The target is a bacterial DUF4258 domain-containing protein.

Target sequence: MIPIYRQHAIKRMFERNIKAADVVEALVNGLVIEDYPNDTPYPSCLWLGYSGERPLHVVFADNLDEGERLIITVYEPNPVQWSPDFTKRIKP

Starting minibinder sequence: MEIYRVDIKVRARGRIFRFAMIFYSDGRVLLIDLSGEKFEFNLKEKPRPWTDLYEIYRFFEDAVARHLGIKDEEVDVELKVERLQ

Predicted structure:
Amino acid sequence: MIPIYRQHAIKRMFERNIKAADVVEALVNGLVIEDYPNDTPYPSCLWLGYSGERPLHVVFADNLDEGERLIITVYEPNPVQWSPDFTKRIKP
Amino acid sequence: MEIYRVDIKVRARGRIFRFAMIFYSDGRVLLIDLSGEKFEFNLKEKPRPWTDLYEIYRFFEDAVARHLGIKDEEVDVELKVERLQ
Repeated sequence: MIPIYRQHAIKRMFERNIKAADVVEALVNGLVIEDYPNDTPYPSCLWLGYSGERPLHVVFADNLDEGERLIITVYEPNPVQWSPDFTKRIKP
Repeated sequence: MEIYRVDIKVRARGRIFRFAMIFYSDGRVLLIDLSGEKFEFNLKEKPRPWTDLYEIYRFFEDAVARHLGIKDEEVDVELKVERLQ
């Protein structure tokens, strides 16, 4: 899958000091933790992966026909808002 | 030798402008203007590492905004990053 970064994702990565190499590493070994089947223009998902010890959440949508992965946003999950393994949201 | 291609798609004022950059691990960087128009680039600010997507985005946002005489906020940039080698 070839990543395509939208401007929004690029800005988020900059704000969080996340480099493209970090996203590539996080996408090698990880898991889908939420599905967003009603997202437009295509269904998306939330992925948990790691760059080194740094947890990253990546929201992406795959265009399988073209072998392309649209990176919608990227962030490091906040441990106040997420479970210790970063897979589940914590209620306020 | 690692080689990365970044394809740049810039949308502004209902138009699409396309560029590409080739990044070599030895530090060489090529800029390819696929737009069909003559853009003036600030070569002193040419992006260096392929991993700094913000630098790449800003470079082309600025170049297209200057070319069209519009504000940066009217320009949308999308980057496709592919490892060639």

Every structure and every effect on binding described here comes from computation, not experiment.

The E78F, L79W, K80L variant will presumably bind far more weakly than the template, our best design so far and for now the starting one. All three mutations lie on the binder's fourth strand. In the template, E78 rests on target I4, while L79 hydrogen-bonds backbone to backbone with target Y5 and leans on I10. Binder K80 covers target I2 and I4 and forms a salt bridge with E68. The variant has no reliable docked structure, so crowding of the paired strands is only a possible cause.

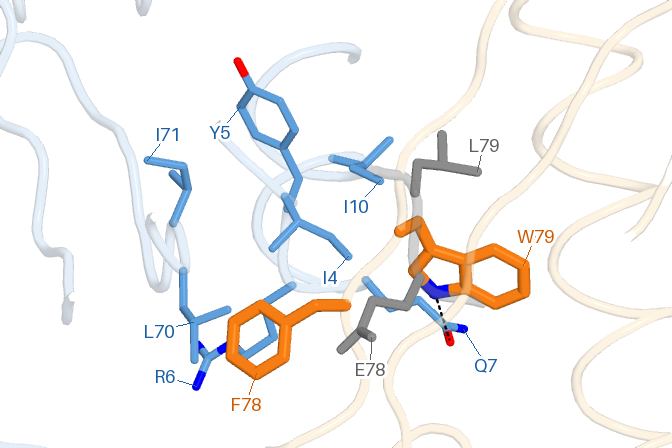
E78F and L79W near target I4, Y5 and I10, with old side chains gray, new ones orange and target residues blue. Throughout, dashed lines are the polar contacts of just the one model drawn; the text goes by what most predictions agree on, which may be fewer bonds.

Next the binder is changed by L53Y, D76E and V81A. What follows is a large predicted impairment. Binder L53, on the first helix, nestles among target Y5, I10, M13 and A20. Binder D76 only grazes target Q7, and V81 pairs with the target's P3 backbone and touches Y5. Tyrosine may be too big for the leucine's niche, but with no trustworthy placement I cannot separate the three.

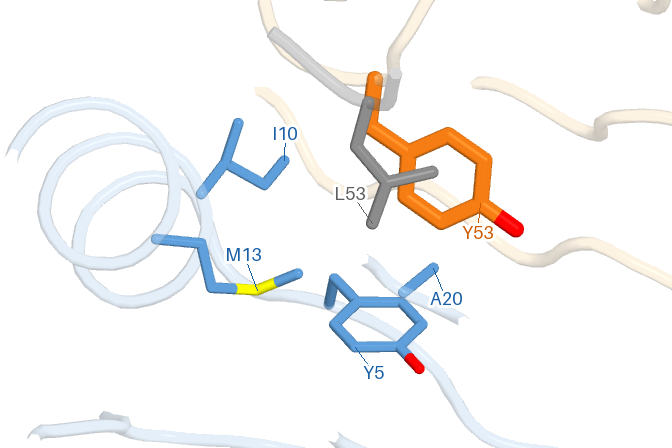
L53Y with target Y5, I10, M13 and A20.

My guess, from the prediction, is that V75L, D76E and L79R greatly weaken binding. Binder V75 and D76 only brush target Q7, whereas arginine at 79 would bring a charge up against the nonpolar target I10. That looks costly, although the docking is again too uncertain to tell.

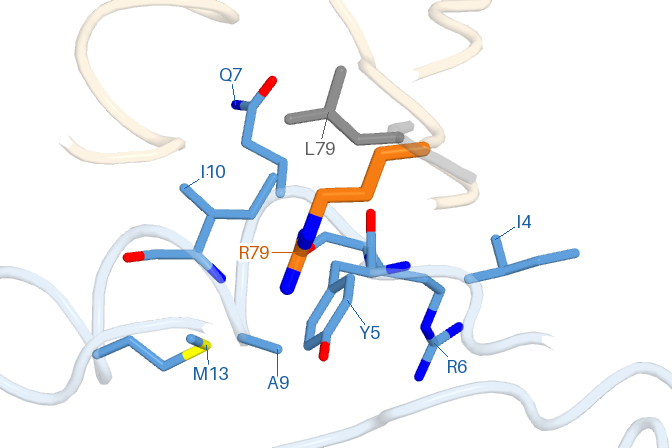
L79R laid onto the template's pose, with target Y5, I10 and M13.

For P49K with T51D, the entry reads: likely tighter than the template. Both sit in the loop before the binder's first helix, where position 49 has no lasting target contact as either residue. Binder D51 keeps threonine's backbone hydrogen bond to target A20 and now lies against K19, A20 and A21, while binder W50 extends its contact from target A20 to A21. The loop seems better seated, perhaps helped by an acid near the target's lysine. We carry both mutations forward as the template.

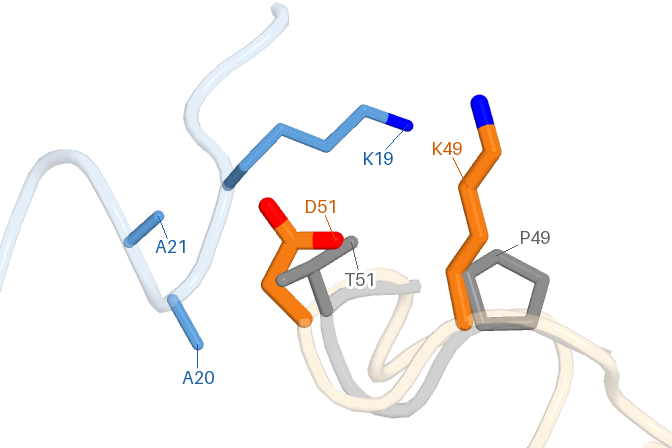
T51D and P49K with target K19, A20 and A21.

The modelled interaction between the target and the W50F, L79V, V81Y variant suffers badly. Binder V79 keeps the leucine's contacts, but F50 lets go of target A20 and A21. Binder Y81 still touches target Y5 and reaches A20, yet loses the backbone bond to P3. Binder D51 also loses target K19 and A20, hydrogen bond included. A smaller ring in the loop and a bulky one on the strand may together unseat this end of the interface.

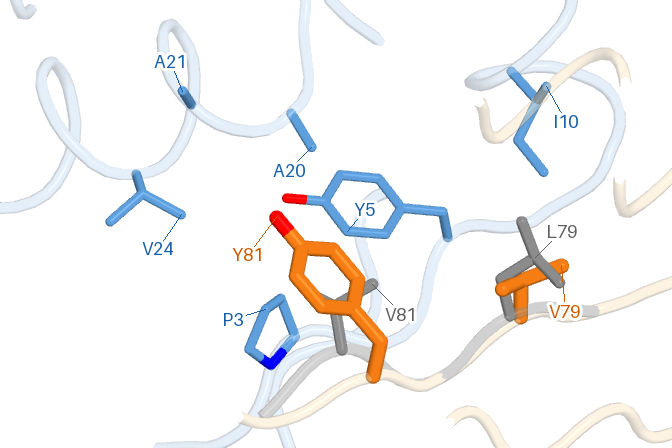
V81Y and L79V near target P3, Y5, I10 and A20.

Applied to this binder, Y24F and A63K are predicted to be neutral. Neither position, one on the second strand and one on the first helix, engages the target before or after, and the template stays.

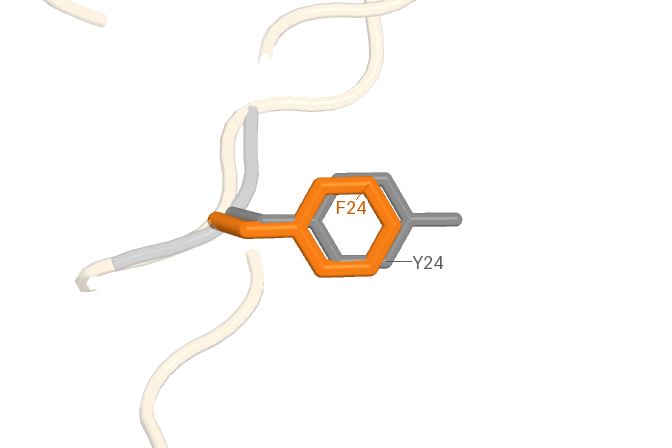
Y24F, with no target residue close enough to draw.

The K44E, I70V variant will presumably bind on par with the template. Both are loop positions without steady target contact, which probably explains why even a charge reversal passes unnoticed.

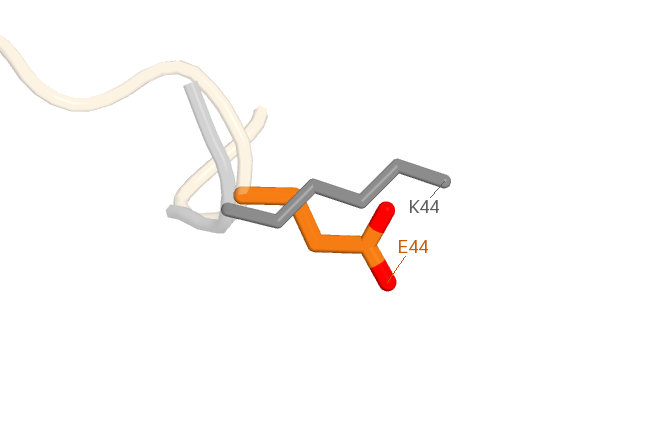
K44E, with no target residue within drawing range.

Now the binder is changed by Y54L, E61S and L79I. What follows is a predicted impairment. Binder L54 meets target I10 and F14 as the tyrosine did, I79 preserves the leucine's contacts, and S61 gives up only a glancing touch on target Q7. Leucine may cover target F14 less well than an aromatic ring, but the contacts themselves offer little explanation.

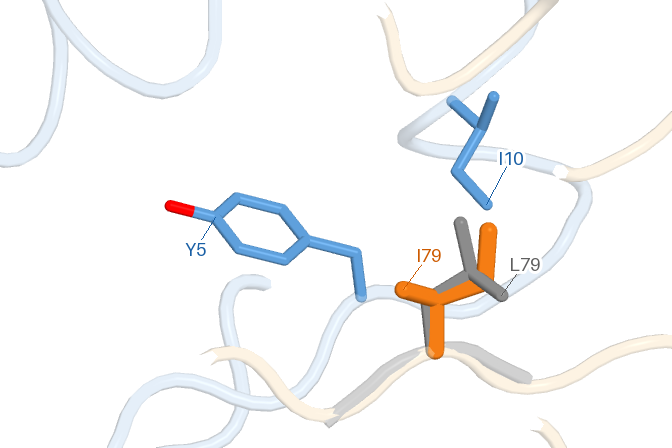
L79I with target Y5 and I10.

My guess is that D76L and E78W weaken binding substantially. On the fourth strand, L76 merely skims target R6 and Q7, and W78 lies on target I4 and R6, as the glutamate does in the template. But two acids have gone from beside a target arginine, which plausibly costs electrostatic attraction. Farther off, binder D51 loses its backbone bond to target A20.

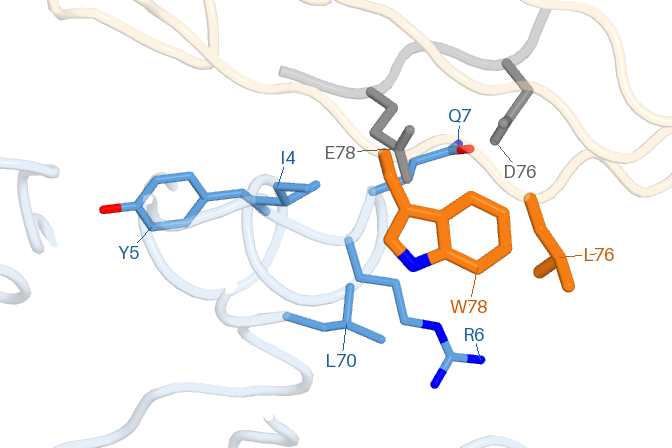
E78W and D76L near target I4, R6 and Q7.

For F59Y with R66E, the call is binding likely level with the template. Both belong to the first helix, but neither holds the target in either form.

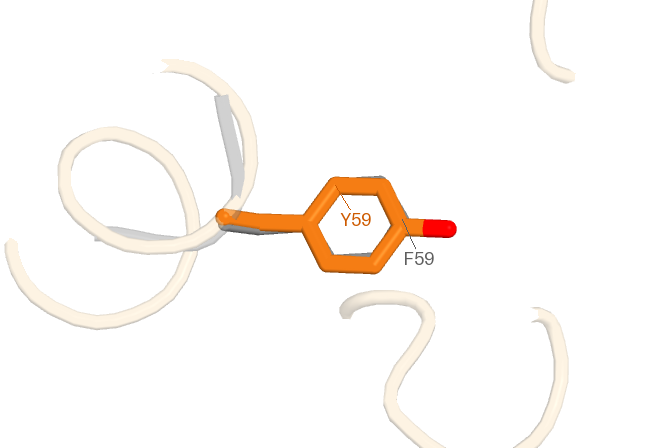
F59Y, with no target residue near enough to show.

The predicted interaction between the target and the V81A, E82R variant is essentially unaffected. Binder A81 loses the side-chain contact with target Y5 but retains the backbone bond to P3, and R82 rests on target I2 as the glutamate did. The backbone seems to matter most here, and V81A alone is unlikely to explain the earlier loss alongside L53Y and D76E.

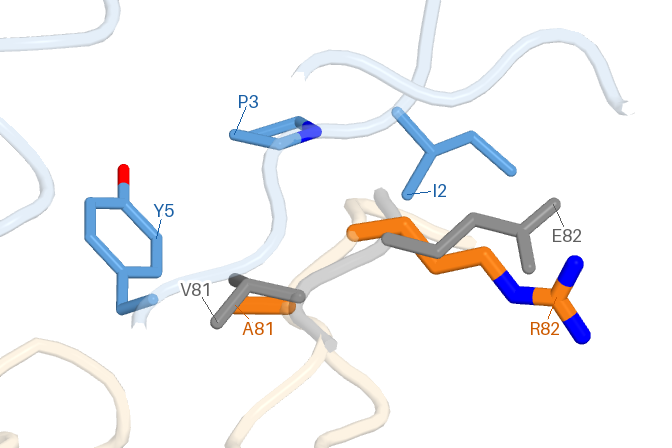
V81A and E82R with target I2, P3 and Y5.

Applied to this binder, I16T, Y54L and V81I are predicted to be detrimental. Binder position 16 is outside the interface, L54 still meets target I10 and F14, and I81 keeps the valine's contacts. However, the backbone bond between binder D51 and target A20 disappears. Y54L has now featured in two setbacks, though never by itself.

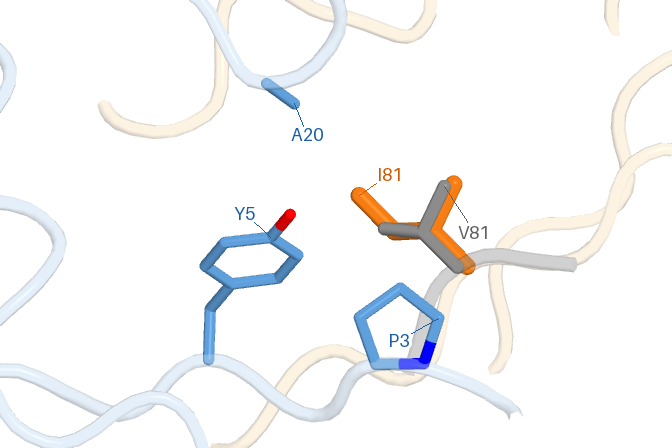
V81I with target P3, Y5 and A20.

The L53V, L79I, K80S variant will presumably bind about as well as the template. Binder V53 holds target I10 and M13 but no longer reaches Y5 or A20, and I79 keeps the leucine's contacts. Binder S80 hardly reaches the target and forfeits the salt bridge to E68. That bridge therefore looks dispensable, and isoleucine at 79 acceptable, at least in this combination.

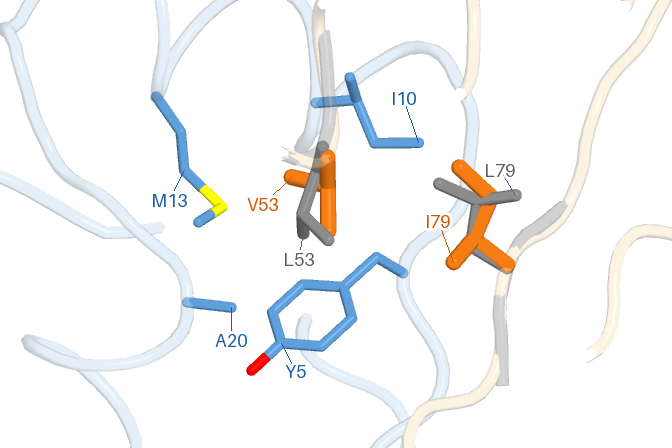
L53V and L79I with target Y5, I10, M13 and A20.

Then the binder is changed by Y54I and Y57S. What follows is no net predicted effect. Binder I54 still meets target I10 and F14, while S57 keeps target I10 but gives up the tyrosine's contacts with Q7 and K11. So neither aromatic ring seems essential. The contacts do not tell us why isoleucine at 54 fares better than leucine, and the accompanying mutations differ.

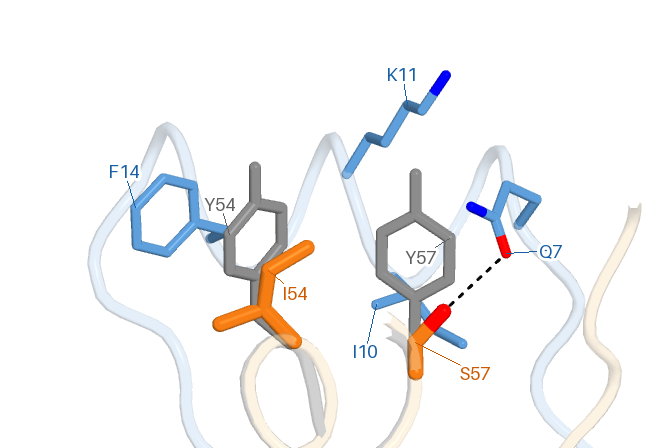
Y54I and Y57S with target Q7, I10, K11 and F14.

My guess is that A20V, M21L and I32E strengthen binding. These are binder positions on the second and third strands, and none makes steady contact with the target before or after. They might help the fold present its binding face, but the contacts do not explain the gain. All three enter the template.

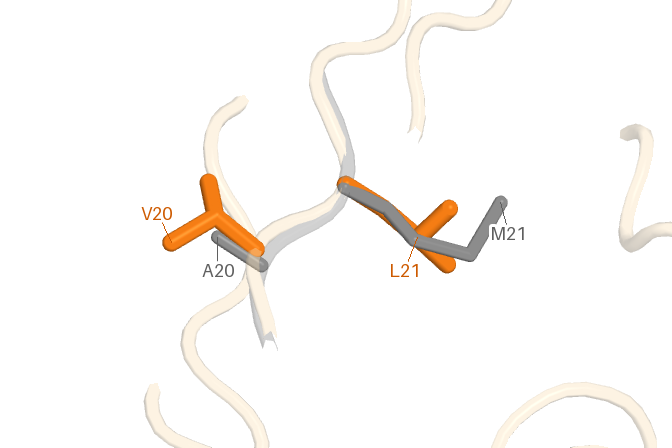
Binder mutations A20V and M21L, with no target residue close enough to draw.

For Y54P, K80Y and E82M, the entry reads: likely far looser than the template. Binder Y54 had lain against target I10 and F14, K80 against target I2, I4 and E68, and E82 against target I2. No dependable docked structure emerges. Proline lacks a backbone NH and may distort the helix, though the strand mutations could contribute too.

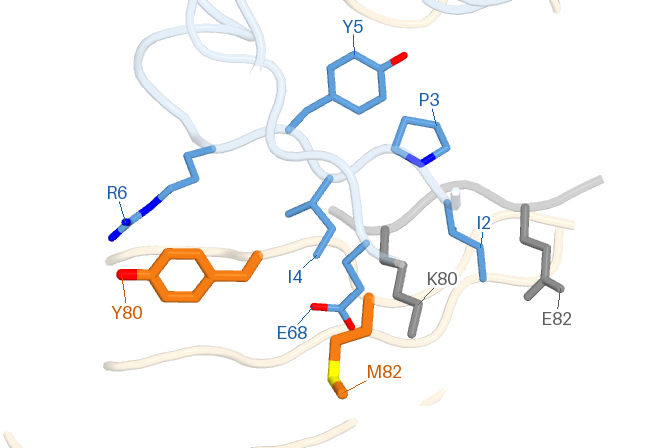
K80Y and E82M laid onto the template's pose, near target I2, I4 and E68.

The best design overall therefore carries P49K and T51D together with A20V, M21L and I32E. It is predicted to bind far better than the starting design, and its interface is modelled with confidence.

Final sequence: MEIYRVDIKVRARGRIFRFVLIFYSDGRVLLEDLSGEKFEFNLKEKPRKWDDLYEIYRFFEDAVARHLGIKDEEVDVELKVERLQ

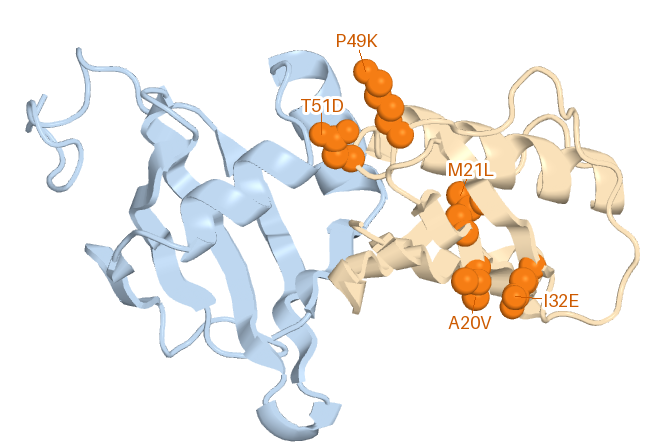
The final complex, target pale blue and binder pale orange, with side chains that differ from the start as orange spheres.

So what does this target want? The predictions favor a binder strand that pairs with its own, through backbone bonds from binder V77, L79 and V81 to target Q7, Y5 and P3. Position 79 suits leucine or isoleucine against target I10, and 81 suits a small nonpolar residue. Acids look preferable at binder 76 and 78, where both form salt bridges with target R6 in the final model, while 80 and 82 appear more forgiving.

On the helix, the predictions favor a moderately sized aliphatic residue at binder 53, facing target I10 and M13, and tyrosine or possibly isoleucine at 54, facing target I10 and F14. Position 57 seems able to shrink. In the loop, they favor W50 and D51 seated on target K19 to A21, with the backbone bond to A20 intact.

The things to avoid, each seen only in combination, are new aromatic bulk at binder 53 or along 78 to 81, arginine at 79, leucine or proline at 54, a smaller ring at 50, and loss of the acids beside target R6.